Nanobody designs against a predicted metal-sulfur cluster biosynthetic enzyme

The starting design is a nanobody (VHH) modelled with its CDR loops and one framework face against a predicted metal-sulfur cluster biosynthetic enzyme (MinD N-terminal domain family) from Methanopyri, possibly a single domain of it.

Target sequence: MPSEEEVLKELKKVKDPHTGLDIVSMRLVEEVNADEENIEVVVRPTNPFCPSALMIVEQVKATLESAFEGVNVDVKLVGHVLTEEEE

Starting design: QVQLVESGGGLVQAGGSLRLSCAASGYTSSIDATGWYRQAPGKERELVAGINSRGSRTYYADSVKGRFTISRDNAKNTVYLQMNSLKPEDTAVYYCAALEQRRGLNVYWGQGTQVTVSS

This is the structural model for those sequences.
Amino acid sequence: MPSEEEVLKELKKVKDPHTGLDIVSMRLVEEVNADEENIEVVVRPTNPFCPSALMIVEQVKATLESAFEGVNVDVKLVGHVLTEEEE
Amino acid sequence: QVQLVESGGGLVQAGGSLRLSCAASGYTSSIDATGWYRQAPGKERELVAGINSRGSRTYYADSVKGRFTISRDNAKNTVYLQMNSLKPEDTAVYYCAALEQRRGLNVYWGQGTQVTVSS
Repeated sequence: MPSEEEVLKELKKVKDPHTGLDIVSMRLVEEVNADEENIEVVVRPTNPFCPSALMIVEQVKATLESAFEGVNVDVKLVGHVLTEEEE
Repeated sequence: QVQLVESGGGLVQAGGSLRLSCAASGYTSSIDATGWYRQAPGKERELVAGINSRGSRTYYADSVKGRFTISRDNAKNTVYLQMNSLKPEDTAVYYCAALEQRRGLNVYWGQGTQVTVSS
């Protein structure tokens, strides 16, 4: 059964290609919710123009889907200029 | 599945113009936003411009604001980048990327098109 601790451990494998540091250490993981059927992860880049943001969220999804077979993985990118909604 | 194909790159003298196209095919109705990125040799890929699926919101990096215009033609499923007043520092491989998030996160990248601006 996936736990938030186990999810965060797996997310440490995901590195920002610019810094070489894992995204958990960089505080890019804003939210993790996990249960037997679902993992939800919210990623927020350190600035809204982060060039690596799309590559990072792709890797987050792939890493968690590989580690937790049979669990629905939902990744959301927030705080990026391409994802900000109009007011 | 969505496939993206860039075109319109080439060699141009400084001060000149180019128009890049990003043609999307497949299930394109799920795309929420499209962006143009560029990567110069030895540098990291950077976001240049972006547009949402409705065309009501655009973004430009400070380095291109006032010179580049992003637009879309929904009938052709194509996003354009009009690049005017080109400078040698605009030389890079330009990539389009499409983001869908409403039905689960997916990111689609094109193959890239070379833009070279001679001085």

Numbering is sequential along each chain, and residues belong to the binder unless marked as the target's. Framework Tyr37 and Trp109, with CDR3 Leu99 and Val107, surround helical target Leu54. Ala33, Tyr37 and Leu47 meet target Leu82, CDR2 lies along the target's acidic tail, and CDR3 reaches the target strand at Val75 to Leu77.

All structures and binding outcomes here are computational estimates, and none has been measured. Each design is compared with the parent sequence, meaning the best one so far.

1. Ala33Gln, Arg57Glu and Leu105Met together are predicted to impair binding. In the parent sequence, CDR1 Ala33 touches target Leu82, CDR2 Arg57 lies against target Glu84 and Glu86, and CDR3 Leu105 meets target Val57 and Val75. The variant cannot be placed reliably. Charge repulsion at 57 is plausible, but no change is isolated.

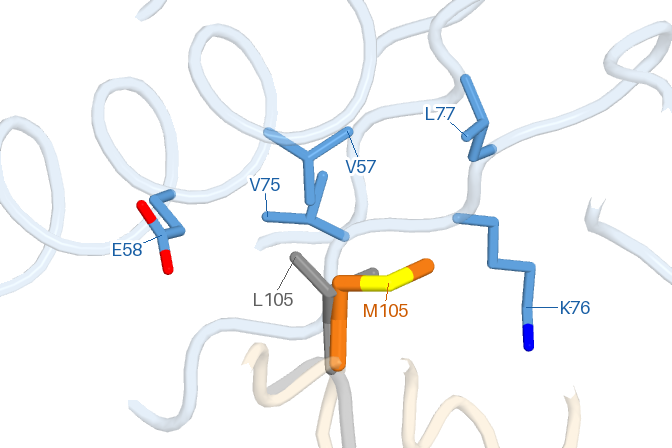
Leu105Met near target Val57, Val75 and Leu77, with the old side chain gray, the new one orange and target residues blue. Here and below, any dashes link polar atoms that lie close in one sampled model; only those that persist from model to model count as bonds in the text.

2. Val107Phe in CDR3 is predicted to diminish binding. Valine rests against target Leu54 and Glu58, whereas phenylalanine yields no dependable model of the complex. The ring may be too bulky beside this helix.

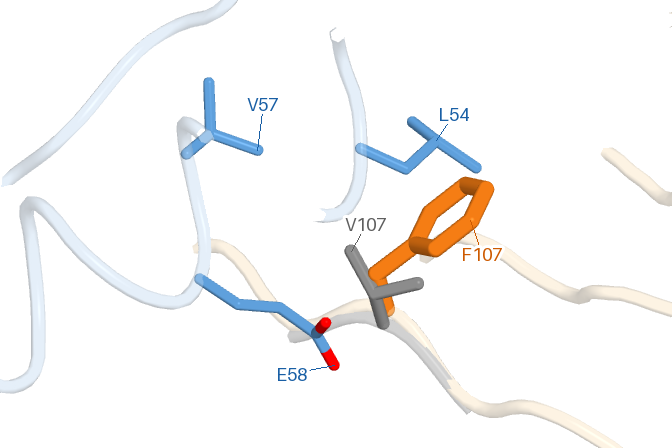
Val107Phe laid onto the earlier design's pose, beside target Leu54, Val57 and Glu58.

3. With Gly35Ser in CDR1, the prediction is impaired binding. Glycine only grazes target Leu82, and the serine variant's position is uncertain, so the contacts offer no clear cause.

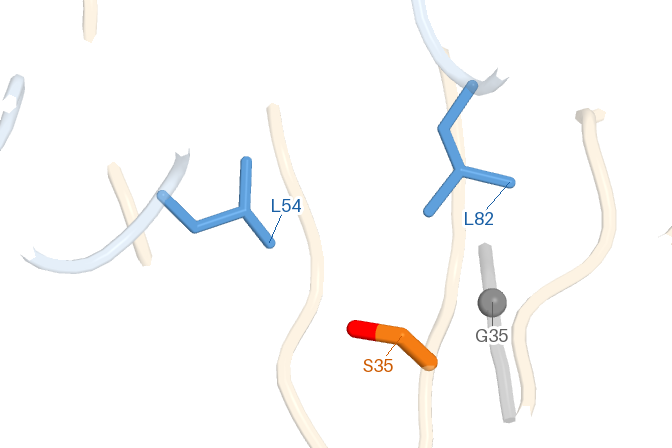
Gly35Ser with target Leu54 and Leu82.

4. Tyr59Ser in CDR2 is predicted to improve binding. Serine keeps tyrosine's contacts with target Phe49 and Val81, while Leu47 gains target Phe49 and Leu99 gains target Leu82. Removing the ring may let these hydrophobic surfaces settle closer. This becomes the parent sequence.

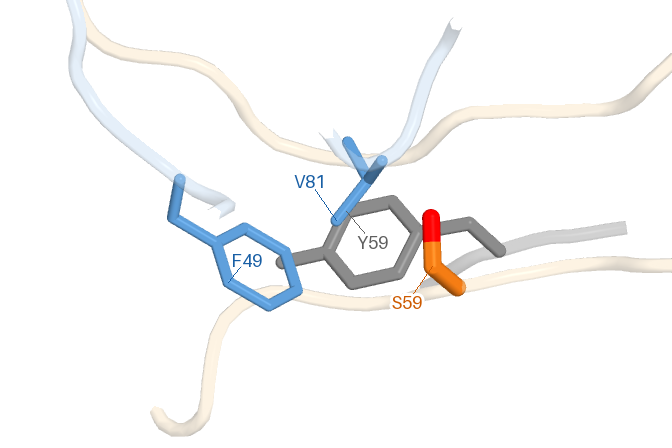
Tyr59Ser beside target Phe49 and Val81.

5. Combining Arg57His, Leu105Ala and Val107Phe is predicted to diminish binding sharply. Arg57's hydrogen bond to the target Glu84 backbone and the CDR3 contacts with the target helix give way to an unresolved arrangement. Phe107 was unfavorable alone, but the other changes may contribute.

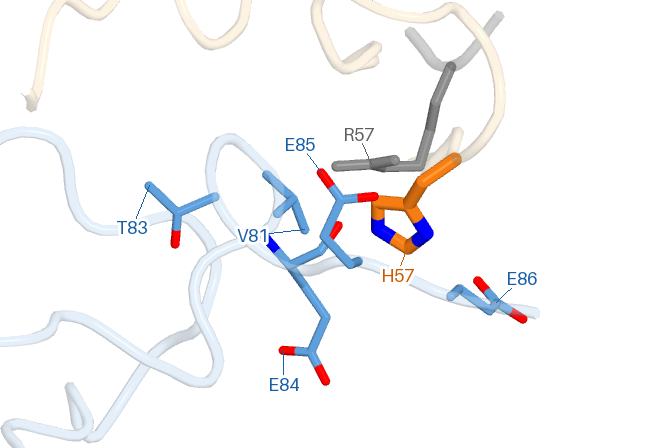
Arg57His near target Glu84, Glu85 and Glu86.

6. Gly50Ser, Gln101Glu and Leu105Phe are predicted to impair binding greatly. In the parent sequence, CDR2 Gly50 skims target Leu82, CDR3 Gln101 hydrogen-bonds to the target Leu77 backbone, and Leu105 fits against target Val57 and Val75. No trustworthy placement emerges for the variant. Glutamate lacks glutamine's hydrogen-bond donor and phenylalanine adds bulk, either of which could matter.

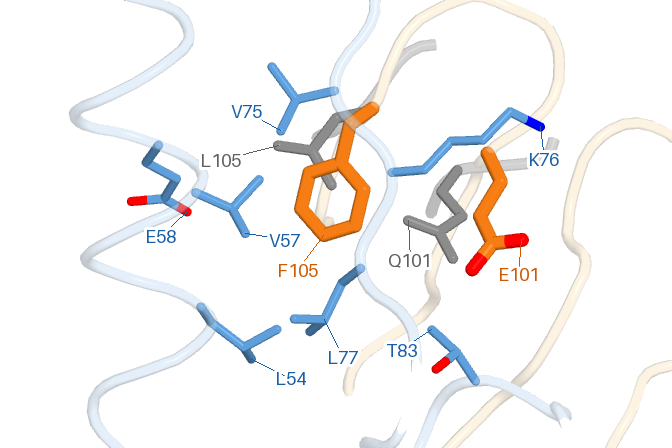
Leu105Phe and Gln101Glu with target Val57, Val75, Lys76 and Leu77.

7. Ala33Gly, Gly35Asn and Arg57Asn leave predicted binding about the same. Position 33 largely lets go of target Leu82 as Asn35 takes it up, and the hydrogen bond from 57 moves from the backbone of target Glu84 to that of Val81. Tyr37 and Trp109 lose target Leu54. Gains and losses may cancel, and position 35 evidently can hold a side chain in this setting. The parent sequence stays.

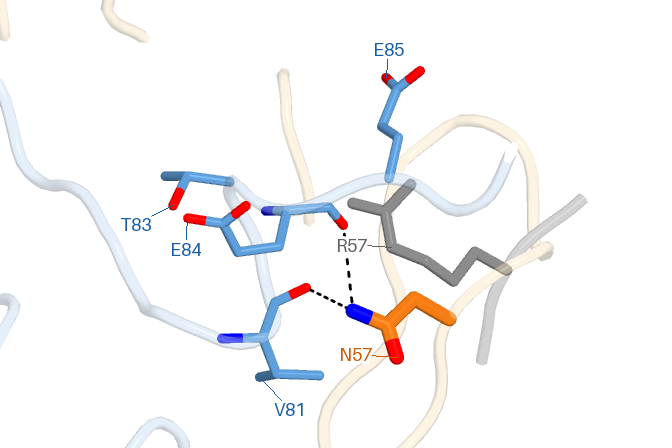
Arg57Asn near target Val81, Thr83 and Glu84.

8. Asp32Asn in CDR1 is predicted to boost binding and is carried forward. Neither residue makes lasting contact with the target. Elsewhere, Tyr37 gains target Met55 and Leu82 and framework Glu44 gains target Pro17, while Leu105 and Val107 shed some contacts. Removing a negative charge may suit this acidic target, though any effect appears indirect.

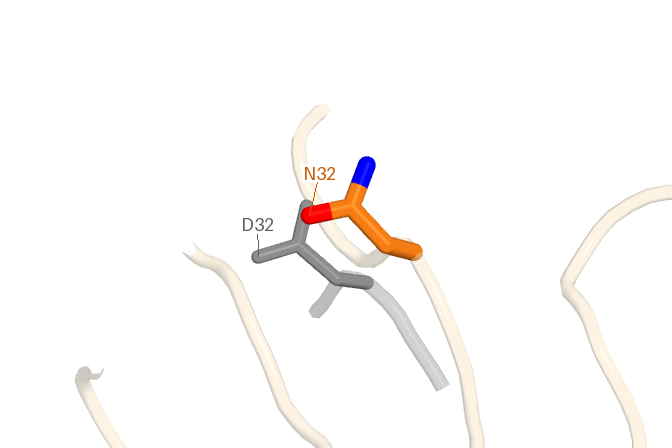
Asp32Asn, with no target residue close enough to draw.

9. A large drop in binding is predicted for Ser59Ile, Arg102Ser and Arg103Ile. Ile59 adds target Leu82 to serine's contacts, but Leu47 loses target Phe49 and Leu82. In CDR3, Arg103's salt bridge to target Asp74 disappears, as does Arg102's slight touch on target Lys76. Crowding at 59 and lost charge pairing are both possible causes.

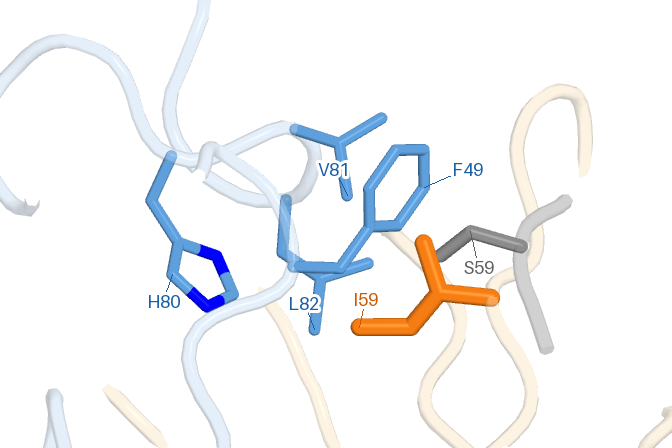
Ser59Ile among target Phe49, Val81 and Leu82.

10. Ser56Thr in CDR2 makes little difference to predicted binding. Both hydroxyls hydrogen-bond to target Glu86, so the extra methyl seems merely tolerated. It is not kept.

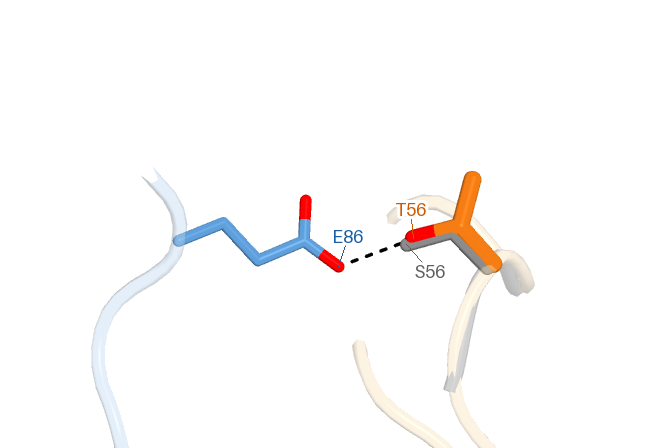
Ser56Thr beside target Glu86.

11. Asn52Lys and Glu100Arg are predicted to improve binding, giving a new parent sequence. In CDR2, Asn52's hydrogen bond to target Glu86 is replaced by lysine lying along target Leu82 and Glu86 and bonding to the target Glu84 backbone. Arg54 loses its salt bridge and Arg57 its hydrogen bond to the tail. CDR3 position 100 makes no persistent contact either way. Added positive charge may help, but the credit cannot be divided.

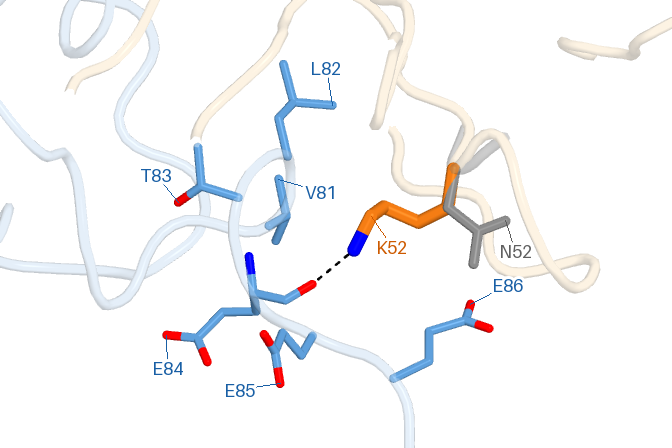
Asn52Lys with target Leu82, Glu84 and Glu86.

12. Ile51Leu, Arg102Phe and Arg103His are predicted to impair binding severely. CDR2 position 51 stays marginal to target Leu82, and Phe102 has no regular partner. His103 only brushes target Asp74, where arginine formed salt bridges with target Glu40 and Asp74, and Leu47 loses target Pro51. As in design 9, the result suggests that the CDR3 arginines matter, without isolating them.

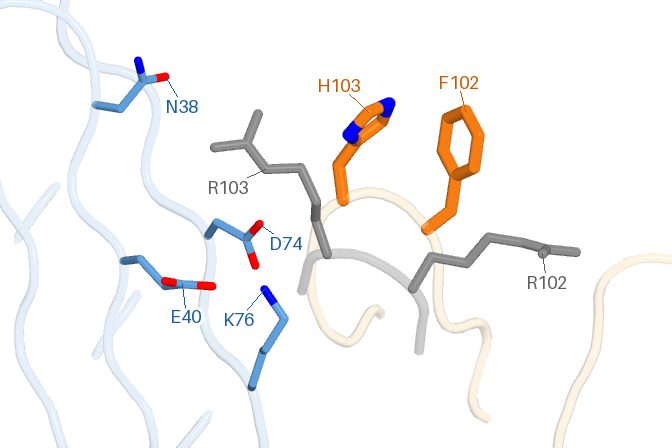
Arg103His and Arg102Phe near target Glu40, Asp74 and Lys76.

13. Thr34Asp, Lys52Asn and Asn106Asp together are predicted to boost binding, and all are kept. CDR1 position 34 still only grazes target Leu82, and CDR3 position 106 remains without a stable contact. The restored Asn52 touches target Glu86 but gives up lysine's other contacts. These contacts do not explain the gain, and the added acids argue against a simple rule that more positive charge is better.

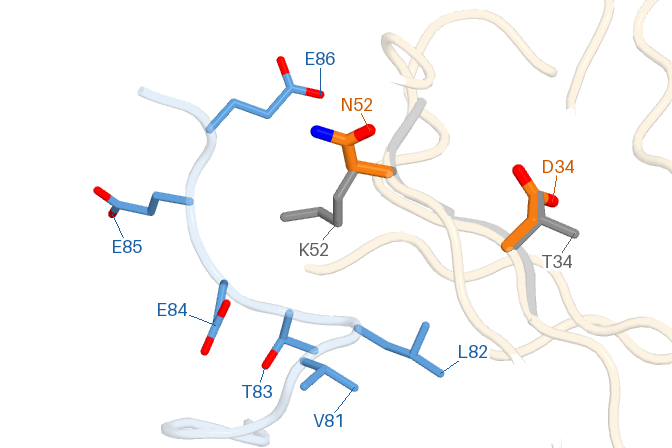
Lys52Asn and Thr34Asp with target Leu82, Glu84 and Glu86.

14. Predicted binding is essentially unchanged by Ile51Tyr. Both residues are peripheral to target Leu82. Asn52 gains hydrogen bonds to the backbone of target Val81 and Glu84 while Tyr37 loses target Leu82, perhaps an even trade. Isoleucine stays.

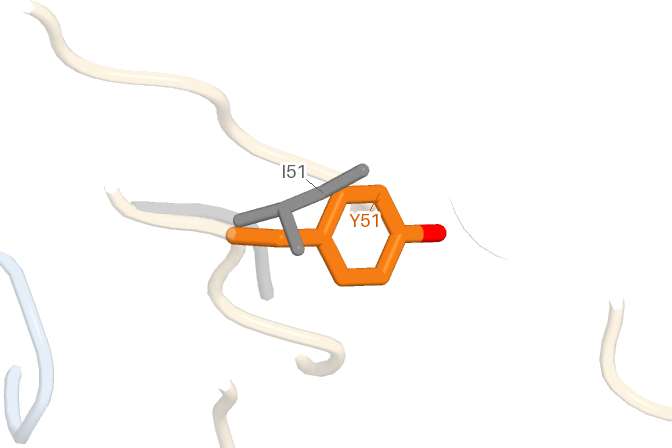
Ile51Tyr, with no target residue near enough to show.

15. Ser59Tyr is predicted to diminish binding greatly. Tyrosine touches target Phe49 and Val81 just as serine does, but Leu47 loses its side-chain contact and backbone hydrogen bond with target Pro51, and Arg57 loses a salt bridge to target Glu84. Mirroring design 4, this suggests that the ring keeps its neighbors from seating.

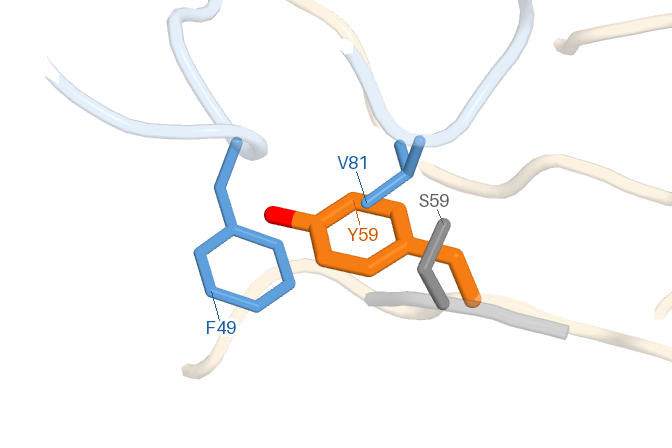
Ser59Tyr against target Phe49 and Val81.

16. For Asp34Gly, the prediction is heavily impaired binding. Neither residue does more than skim target Leu82, yet Tyr37 loses that leucine and framework Glu44 and Arg45 lose target Pro17 and Met55, respectively, although Ser53 gains a hydrogen bond to target Glu85. Glycine may loosen the base of CDR1. This does not establish that aspartate outperforms the original threonine.

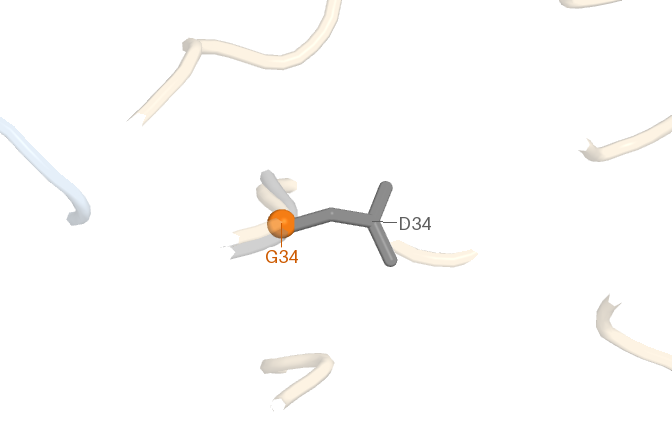
Asp34Gly, with no target residue within drawing range.

17. Leu99Phe in CDR3 is predicted to impair binding sharply. Leucine spans target Leu54 and Leu82, and with phenylalanine the model finds no convincing fit. The space between them probably cannot take a rigid ring.

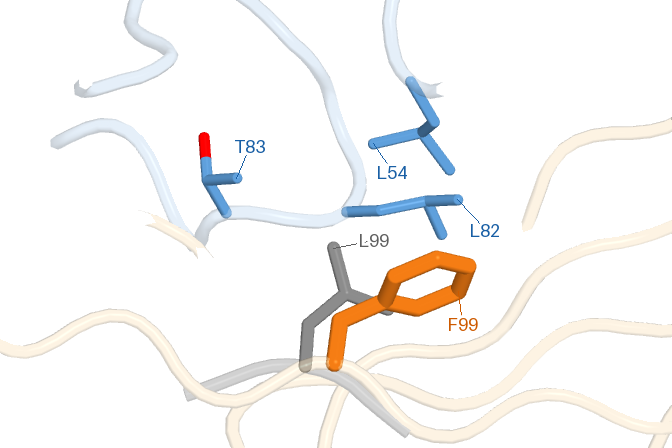
Leu99Phe with target Leu54, Leu82 and Thr83.

The best overall is design 13, which carries Asp32Asn, Thr34Asp, Tyr59Ser, Glu100Arg and Asn106Asp. Its interface is modelled with confidence, and it is predicted to bind far better than the starting design.

Final sequence: QVQLVESGGGLVQAGGSLRLSCAASGYTSSINADGWYRQAPGKERELVAGINSRGSRTSYADSVKGRFTISRDNAKNTVYLQMNSLKPEDTAVYYCAALRQRRGLDVYWGQGTQVTVSS

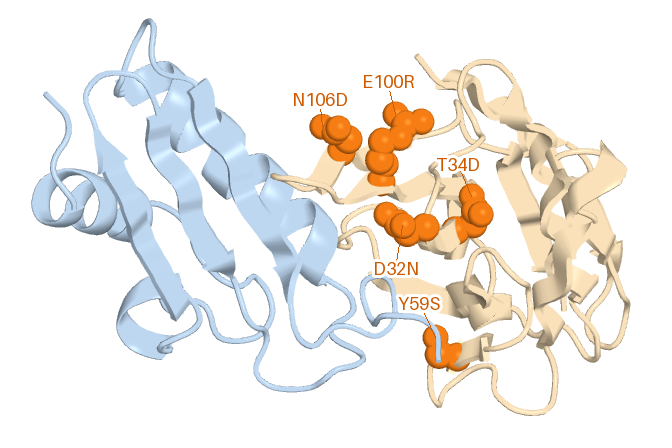
The final complex, with the target pale blue, the binder pale orange and side chains that differ from the start as orange spheres.

The predictions favor a closely fitted hydrophobic center on target Leu54, Met55 and Leu82, covered by Tyr37, Leu47, Leu99, Val107 and Trp109. Positions 99 and 107 suit their aliphatic side chains, and phenylalanine is disfavored at each. Position 59 does best with small serine, which appears to leave Leu47 room to reach target Phe49 and Pro51.

Around that center, the models favor polar partners for the target's acids: Arg103 for target Glu40 and Asp74, and Asn52, Ser53, Arg54 and Arg57 for target Glu84 and Glu86. Gln101 and Leu105 hydrogen-bond to the target strand's backbone and are worth keeping, although they, like Arg103, were changed only in combination. Away from direct contact, asparagine is favored over aspartate at 32. The predictions advise against serine alone at 35, glycine at 34, bulk at 59 and stripping the arginines from 102 and 103.